# A nanobody against a DNA polymerase III delta subunit domain

The target is a protein from Anaeroglobus geminatus annotated as containing the C-terminal domain of the DNA polymerase III delta subunit, and the sequence used may be a single domain of it. The site is a mostly helical surface that mixes hydrophobic and charged side chains. The binder is a nanobody of 120 residues.

Target sequence: MRTALNFLQDGNSVALDRAFFFFKTVTESEAPYAEWIAYSADFKDDESVDIMKWIAMILRDLLILRTHASRERLRLKQYTSRLRTFAPQWSEDAIMKGLQAIEEGMEGTARHVNIHLIWDYLCISFLQGRGDY

Starting nanobody: EVQLVESGGGLVQAGGSLRLSCAASGFTVSTSSMYWYRQAPGKEREWVAAIFFFGDAEYADSVKGRFTISRDNSKNTVYLQMNSLKPEDTAVYYCNVIRYKRRSSYEKYWGQGTQVTVSS

Predicted starting complex, target first:
Amino acid sequence: MRTALNFLQDGNSVALDRAFFFFKTVTESEAPYAEWIAYSADFKDDESVDIMKWIAMILRDLLILRTHASRERLRLKQYTSRLRTFAPQWSEDAIMKGLQAIEEGMEGTARHVNIHLIWDYLCISFLQGRGDY
Amino acid sequence: EVQLVESGGGLVQAGGSLRLSCAASGFTVSTSSMYWYRQAPGKEREWVAAIFFFGDAEYADSVKGRFTISRDNSKNTVYLQMNSLKPEDTAVYYCNVIRYKRRSSYEKYWGQGTQVTVSS
């Protein structure tokens, strides 16, 4: 709770905007892998870890929205409208596969794996997990 | 090999409590997102609770405030503490995890389920 409240106090961080752009790219882009890899090419390790934490938080809120729970249960309450546009496009399975992928990515950062290999893995995993590719 | 084994179900009167256990092998519970589902007769399986790899827990509206998901990393086990049980909580309860298989895909793993019956 305290860590999540600290992120909320930081408000509209660059990392959160980039996490939403990840979802927009994976969900809507004509060339999602190429677009994301180009966009993330200069990300540093610390920036990437923050983005991954926000992606996990978005996935959590998408899961809650899939259960028709009220917006009061969301961590990202001020983004409810945007989250609701994604939620019908993300099945429970896709959300849970995404959470597993981020789990693996964060283990990779802890083991000092090259961050760009981690982003390659995450992008491919999210595309595959959605079942659209 | 990933395996999940649920236990702790049984017959209980309304207002009672039960604790379900999900013993896991083949992966580490402490760094995994894990889920409880339930399926009542004639109904579709529904999500009940999640414990996320980052430590947060969340619940379906119907059980929020009554159920608590937790894990014991030393036993590689996830729990569902169910208090103030109601007849509508009667169902088979399943734990669930999704794991990446390194070759190509994700696999969903379910336990065998444990029956919970709440009498009025």

Residues are numbered sequentially along each chain, without an antibody numbering scheme. Every structure and outcome here is computed, and nothing has been measured.

At the outset, the nanobody's CDR2 covers a hydrophobic patch around target L63, L99 and I102 and reaches target R60, R73 and R75. CDR1 and the framework meet target M96, while CDR3 lies along target K97, Q100 and S125. Substitutions are always in the binder, and each trial is compared with the reference, the best design up to that point.

## CDR2 and the hydrophobic patch

Trial 1 makes F52→Y, adding a hydroxyl to a ring that rests against target R60, L63 and L99. The variant is far less likely to bind, by the model. No reliable pose emerges, so there are no new contacts to read. A plausible explanation is that the ring fits closely between the leucines, where a hydroxyl would lack both room and a hydrogen-bond partner.

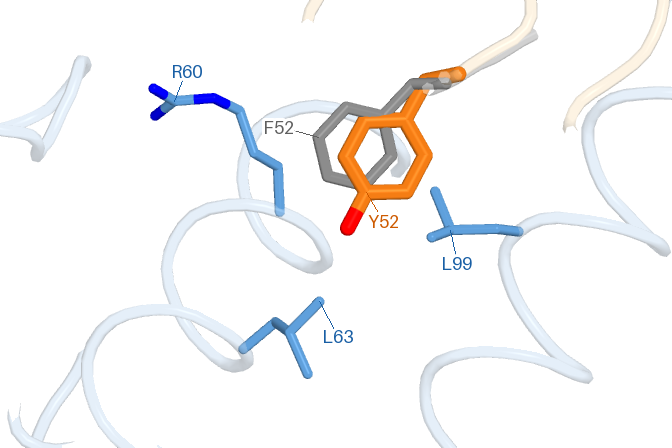
F52→Y beside target R60, L63 and L99, with the old side chain in gray, the new one in orange and target residues in blue. Dashes in these pictures mark polar contacts in a single prediction; the description keeps to bonds found in a majority of the models.

Trial 2 combines F52→Y with F53→W and E58→D. Binder F53 touches target A56, L99, I102, E103 and M106, while binder E58 lies against target I64 and forms salt bridges with R60 and R73. The set is far inferior by the score, and again the complex cannot be placed with confidence. Since F52→Y does this alone, the trial says little about the larger ring or the shorter acid.

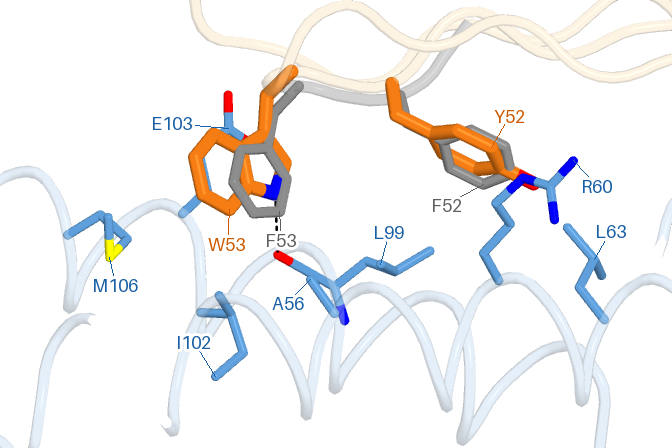
F53→W and F52→Y with target A56, R60, L63, L99, I102, E103 and M106.

## CDR3 and the edges of the site

Trial 3 makes Y106→S in CDR3, removing a ring that contacts target K97, Q100 and S125 and hydrogen-bonds to the last of these. The score is essentially level, and the starting design remains the reference. The serine only grazes target K97, and the hydrogen bond from binder R99 to target Q100 also disappears. The contacts do not explain why these losses cost so little.

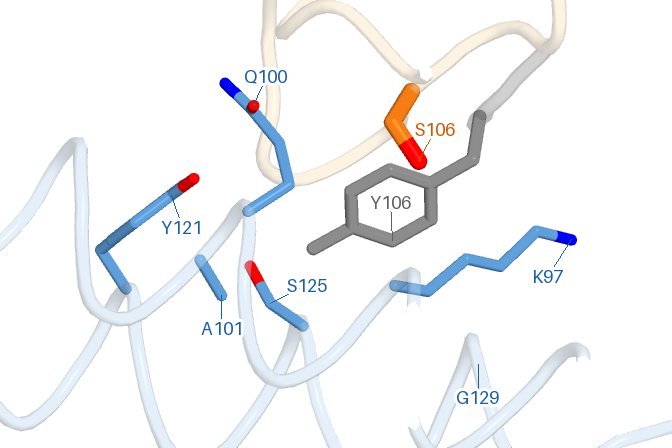
Y106→S with target K97, Q100, A101, Y121, S125 and G129.

In trial 4 the substitution is Y59→T, at a CDR2 position whose backbone hydrogen-bonds to target R73. It is expected to help, and the variant becomes the reference. Threonine keeps that bond, which needs no particular side chain. Farther away, binder Y100 gains contact with target Q100 and binder Y106 loses its hydrogen bond to target S125. The ring at 59 appears dispensable, though the source of the gain is unclear.

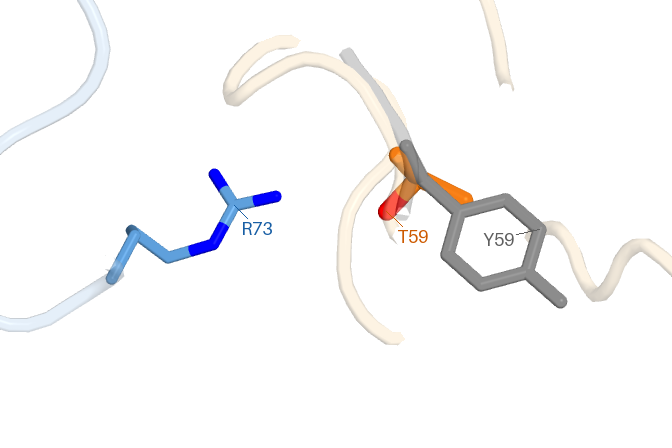
Y59→T next to target R73.

Trial 5 brings together Y35→V, T59→S and I98→E. Binder Y35 sits on target L63 and M96, binder T59 holds the backbone bond to target R73, and binder I98 lies over target M96 and K97. By the model, this design is less likely to bind. Serine preserves the backbone bond, but valine no longer reaches L63, and binder Y37 loses its hold on target E92 and M96. The new glutamate also sits near target D93, a like charge. Thinner packing and repulsion could both contribute, and the trial cannot separate them.

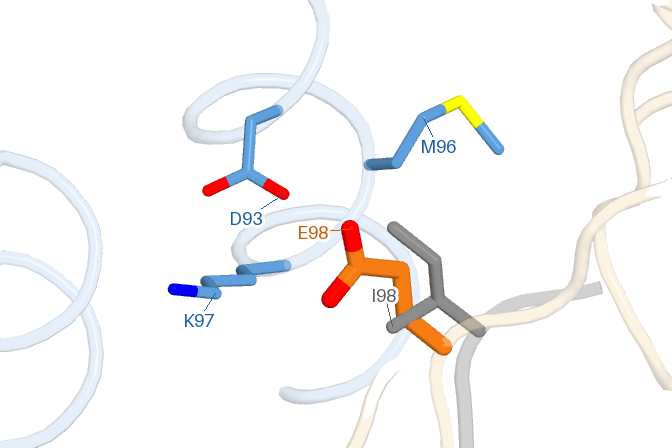
I98→E with target D93, M96 and K97.

Trial 6 tests R99→T, replacing a CDR3 arginine that hydrogen-bonds to target Q100 and forms a salt bridge with target E103. The result is superior by the score, so T99 joins T59 in the reference. Threonine hardly reaches Q100, but binder Y100 now contacts target E104 in place of Q100, binder Y106 settles against target S125, and binder T59 adds a hydrogen bond to target R73. A salt bridge must repay the cost of desolvating and ordering a long side chain, and this one may be worth less than the rearrangement that a small residue permits.

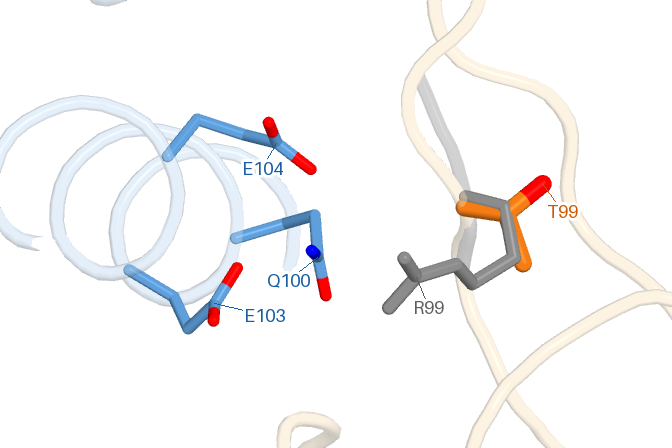
R99→T with target Q100, E103 and E104.

Trial 7 lengthens an amide with N96→Q, where the binder's asparagine only brushes target M96. The model sees no real difference, and the reference stays. Glutamine is just as marginal a contact, and a new backbone hydrogen bond from binder T31 to target Q100 brings no evident benefit.

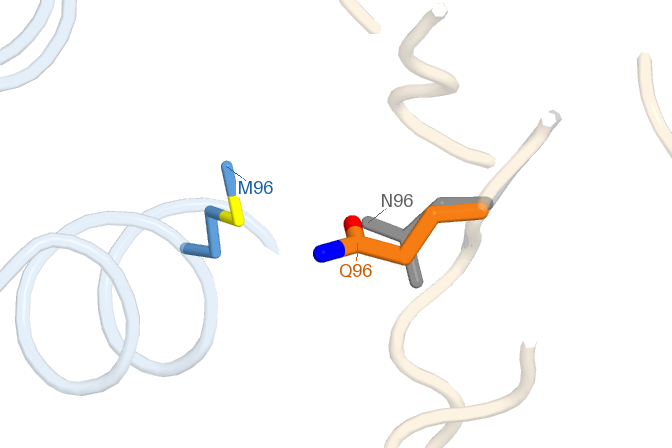
N96→Q near target M96.

## Aromatic contacts across the three loops

Trial 8 makes F53→W, F54→W and N96→R. Binder F53 occupies the patch around target L99, I102 and M106, binder F54 contacts target F7, A56 and R60, and binder N96 is at the fringe of target M96. Together the substitutions are expected to hurt badly, and the model finds no dependable pose. Two adjacent tryptophans may crowd the patch, but the arginine could also be responsible.

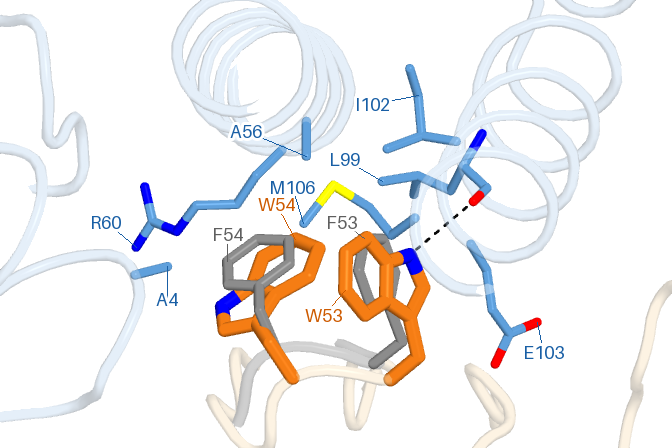
F53→W and F54→W with target A4, A56, R60, L99, I102, E103 and M106.

Trial 9 removes a side chain altogether with Y106→G. In the present reference, this tyrosine contacts target K97, Q100, A101 and S125 and hydrogen-bonds to Y121 and S125. The variant is inferior by the score. Glycine keeps only a faint contact with K97, and binder S104 lets go of target S125, although binder Y100 picks up contacts with target K97, Q100 and A101. The contrast with serine in trial 3 may arise because the tyrosine now does more, or because glycine loosens the loop.

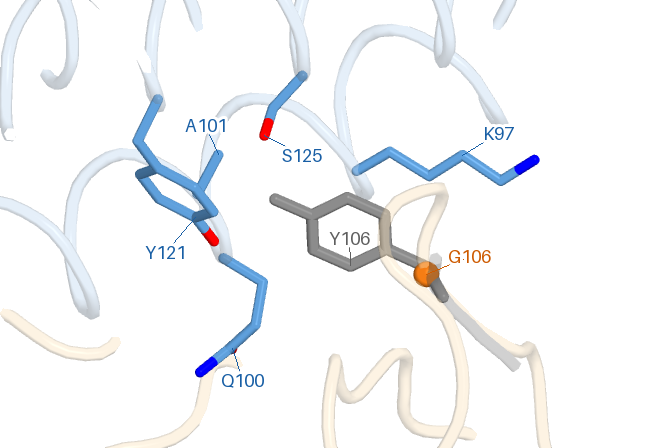
Y106→G with target K97, Q100, A101, Y121 and S125.

Trial 10 makes Y35→F, taking the hydroxyl from the CDR1 ring that covers target L63 and M96. Binding becomes less likely, by the model. Phenylalanine retains both contacts, while binder S104 loses its hydrogen bond and packing with target S125. The hydroxyl has no evident partner on the target, so the local contacts leave the result unexplained. It may help organize the nanobody's own loops.

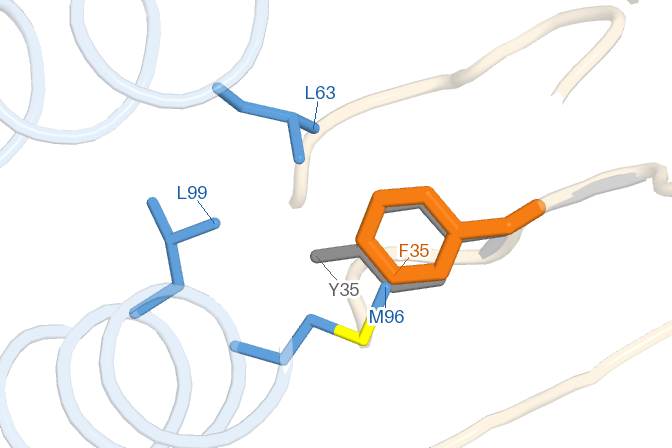
Y35→F with target L63, M96 and L99.

Trial 11 changes three CDR3 residues through N96→I, S104→P and Y106→F. Binder N96 skims target M96, binder S104 hydrogen-bonds to target S125, and binder Y106 spans target K97, Q100, A101 and S125, with hydrogen bonds to Y121 and S125. The combination is expected to help, and all three pass into the reference.

Isoleucine makes no consistent target contact, proline rests on target I124, and phenylalanine lies across target K97, Q100, S125 and G129. At the other side of the interface, binder W47 and A60 gain contacts with target L63 and T67, respectively. Several hydrogen bonds give way to packing, and proline may stiffen the loop in a useful shape, but no single substitution can be credited.

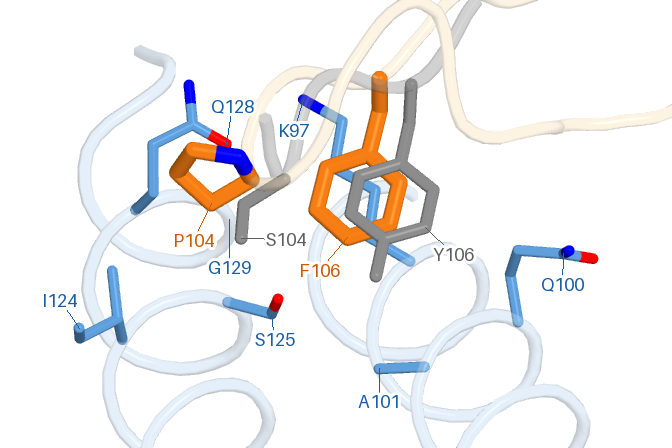
Y106→F and S104→P with target K97, Q100, A101, I124, S125, Q128 and G129.

## CDR2 and its hydrophobic and basic partners

Trial 12 makes F53→M, exchanging a rigid ring for a flexible chain against target A56, L99, I102, E103 and M106. The design is far inferior by the score. Methionine keeps I102, E103 and M106 but loses A56 and L99. Binder F54, W47 and Y37 each shed a packing contact too, and new hydrogen bonds from binder S33 to target E103 do not compensate. The phenyl ring probably bridges the patch and helps seat its neighbors.

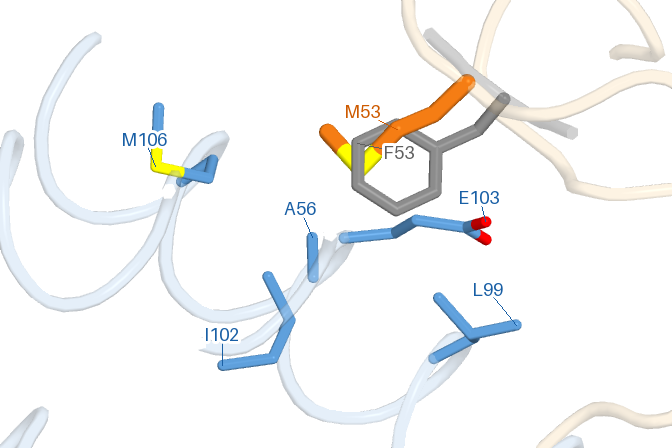
F53→M with target A56, L99, I102, E103 and M106.

In trial 13, D56→E extends an acid that touches target A4 and pairs with target R60. The predicted chance of binding is about unchanged, so the reference keeps D56. Glutamate gives up A4 and forms salt bridges with both target R60 and R75. Either acid seems to suit this basic edge, and the additional ion pair offers no net advantage.

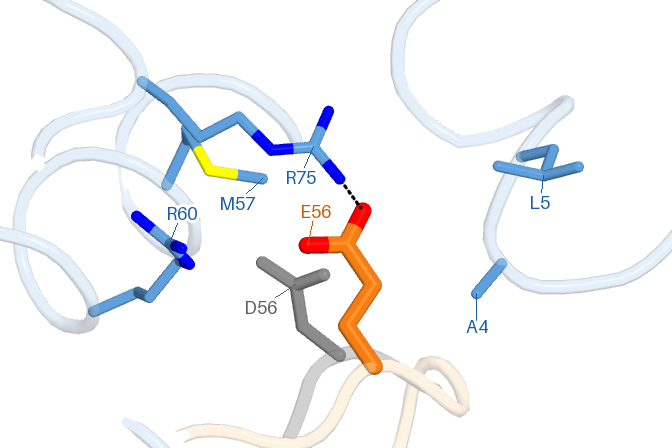
D56→E with target A4, L5, M57, R60 and R75.

## Hydrophobic side chains along the helices

Trial 14 makes F106→I, where the binder's ring lies on target K97, Q100, S125 and G129. This substitution is expected to hurt. Isoleucine reaches only Q100, and binder Y100 loses its contact with target A101 and its hydrogen bond to target S125. In this version of CDR3, a broad ring probably both spans the helices and supports Y100, which a compact branched side chain cannot do.

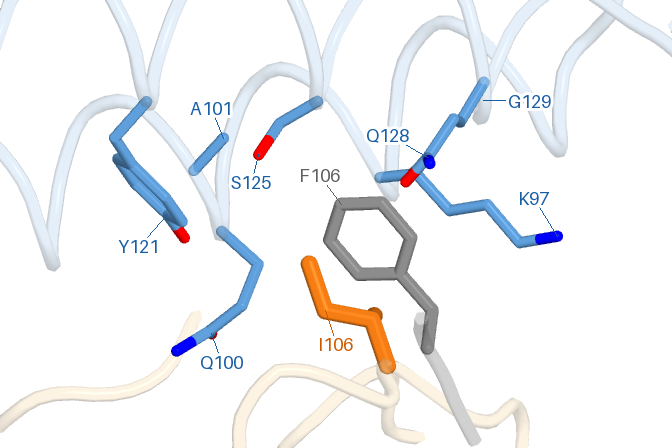
F106→I with target K97, Q100, A101, Y121, S125, Q128 and G129.

Trial 15 tests F54→L at the CDR2 position that meets target F7, A56 and R60. The model rates the variant less likely to bind. Leucine makes only glancing contact with target A56 and M106, and a new contact between binder P104 and target Q128 does not make up for it. Leucine probably lacks the reach and flat face needed to engage an aromatic ring and an arginine together.

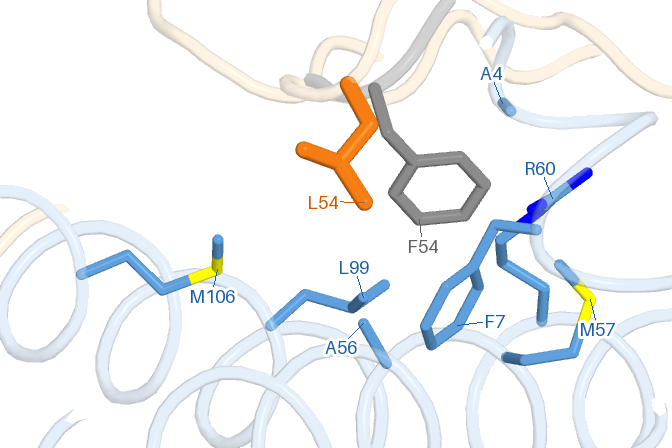
F54→L with target A4, F7, A56, M57, R60, L99 and M106.

Trial 16 makes F52→M, replacing the ring set against target R60, L63 and L99. By the score, it is inferior to the reference. Methionine holds R60 and L99 but misses L63. Taken with trial 1, this suggests a closely fitted nonpolar space that methionine underfills and that cannot accept tyrosine's hydroxyl.

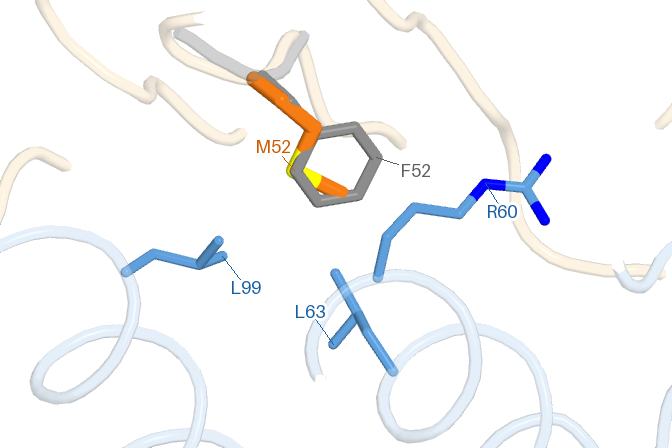
F52→M with target R60, L63 and L99.

Trial 17 puts a small amide in CDR1 with Y35→N, in place of the ring on target L63 and M96. A large loss in the likelihood of binding is predicted. Asparagine touches only M96, and packing is also lost between binder E58 and target R60, binder A60 and target T67, and binder Y100 and target A101. Some new contacts form, but the interface appears to shift. The ring probably supplies needed coverage of L63, although trial 10 indicates that a ring alone does not match tyrosine.

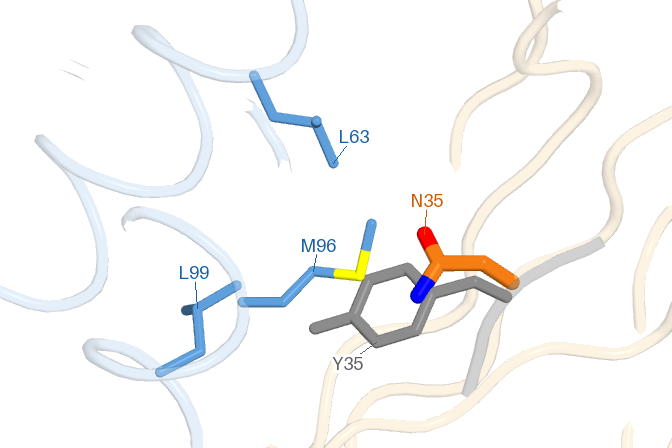
Y35→N with target L63, M96 and L99.

## The whole interface

The best design overall comes from trial 11 and carries Y59→T, N96→I, R99→T, S104→P and Y106→F. It is far more likely to bind than the starting nanobody, by the model, and its interface is predicted with confidence.

Its sequence is: EVQLVESGGGLVQAGGSLRLSCAASGFTVSTSSMYWYRQAPGKEREWVAAIFFFGDAETADSVKGRFTISRDNSKNTVYLQMNSLKPEDTAVYYCIVITYKRRPSFEKYWGQGTQVTVSS

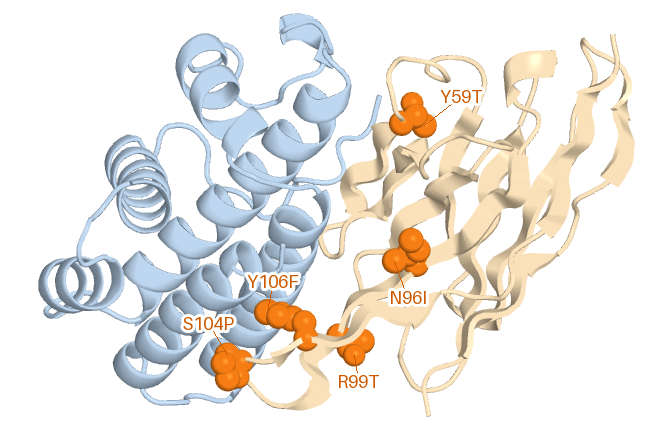
The final complex, with the target in pale blue, the binder in pale orange and side chains that differ from the start as orange spheres.

The predictions favor an aromatic core, with phenylalanine at binder positions 52, 53 and 54 covering target F7, A56, R60, L63, L99, I102 and M106, and tyrosine at binder 35 over target L63 and M96. Every single substitution tried at these four positions is expected to hurt. Binder Y37, W47 and I98 extend the packing, though none is tested alone.

Around that core, the modelled interface pairs acids at binder 56 and 58 with target R60 and R73, and either aspartate or glutamate serves at 56. Threonine is preferred to tyrosine at binder 59 and to arginine at 99, despite the lost salt bridge. In the best design's CDR3, binder Y100, P104 and F106 cover the surface around target Q100, I124 and S125, with a ring favored at 106.

The predictions argue against a hydroxyl at binder 52, removal of the one at 35, and nonaromatic replacements in the core, even hydrophobic ones. Tryptophan at binder 53 or 54 and an acid at 98, near target D93, are also suspect, but that evidence comes only from combined substitutions.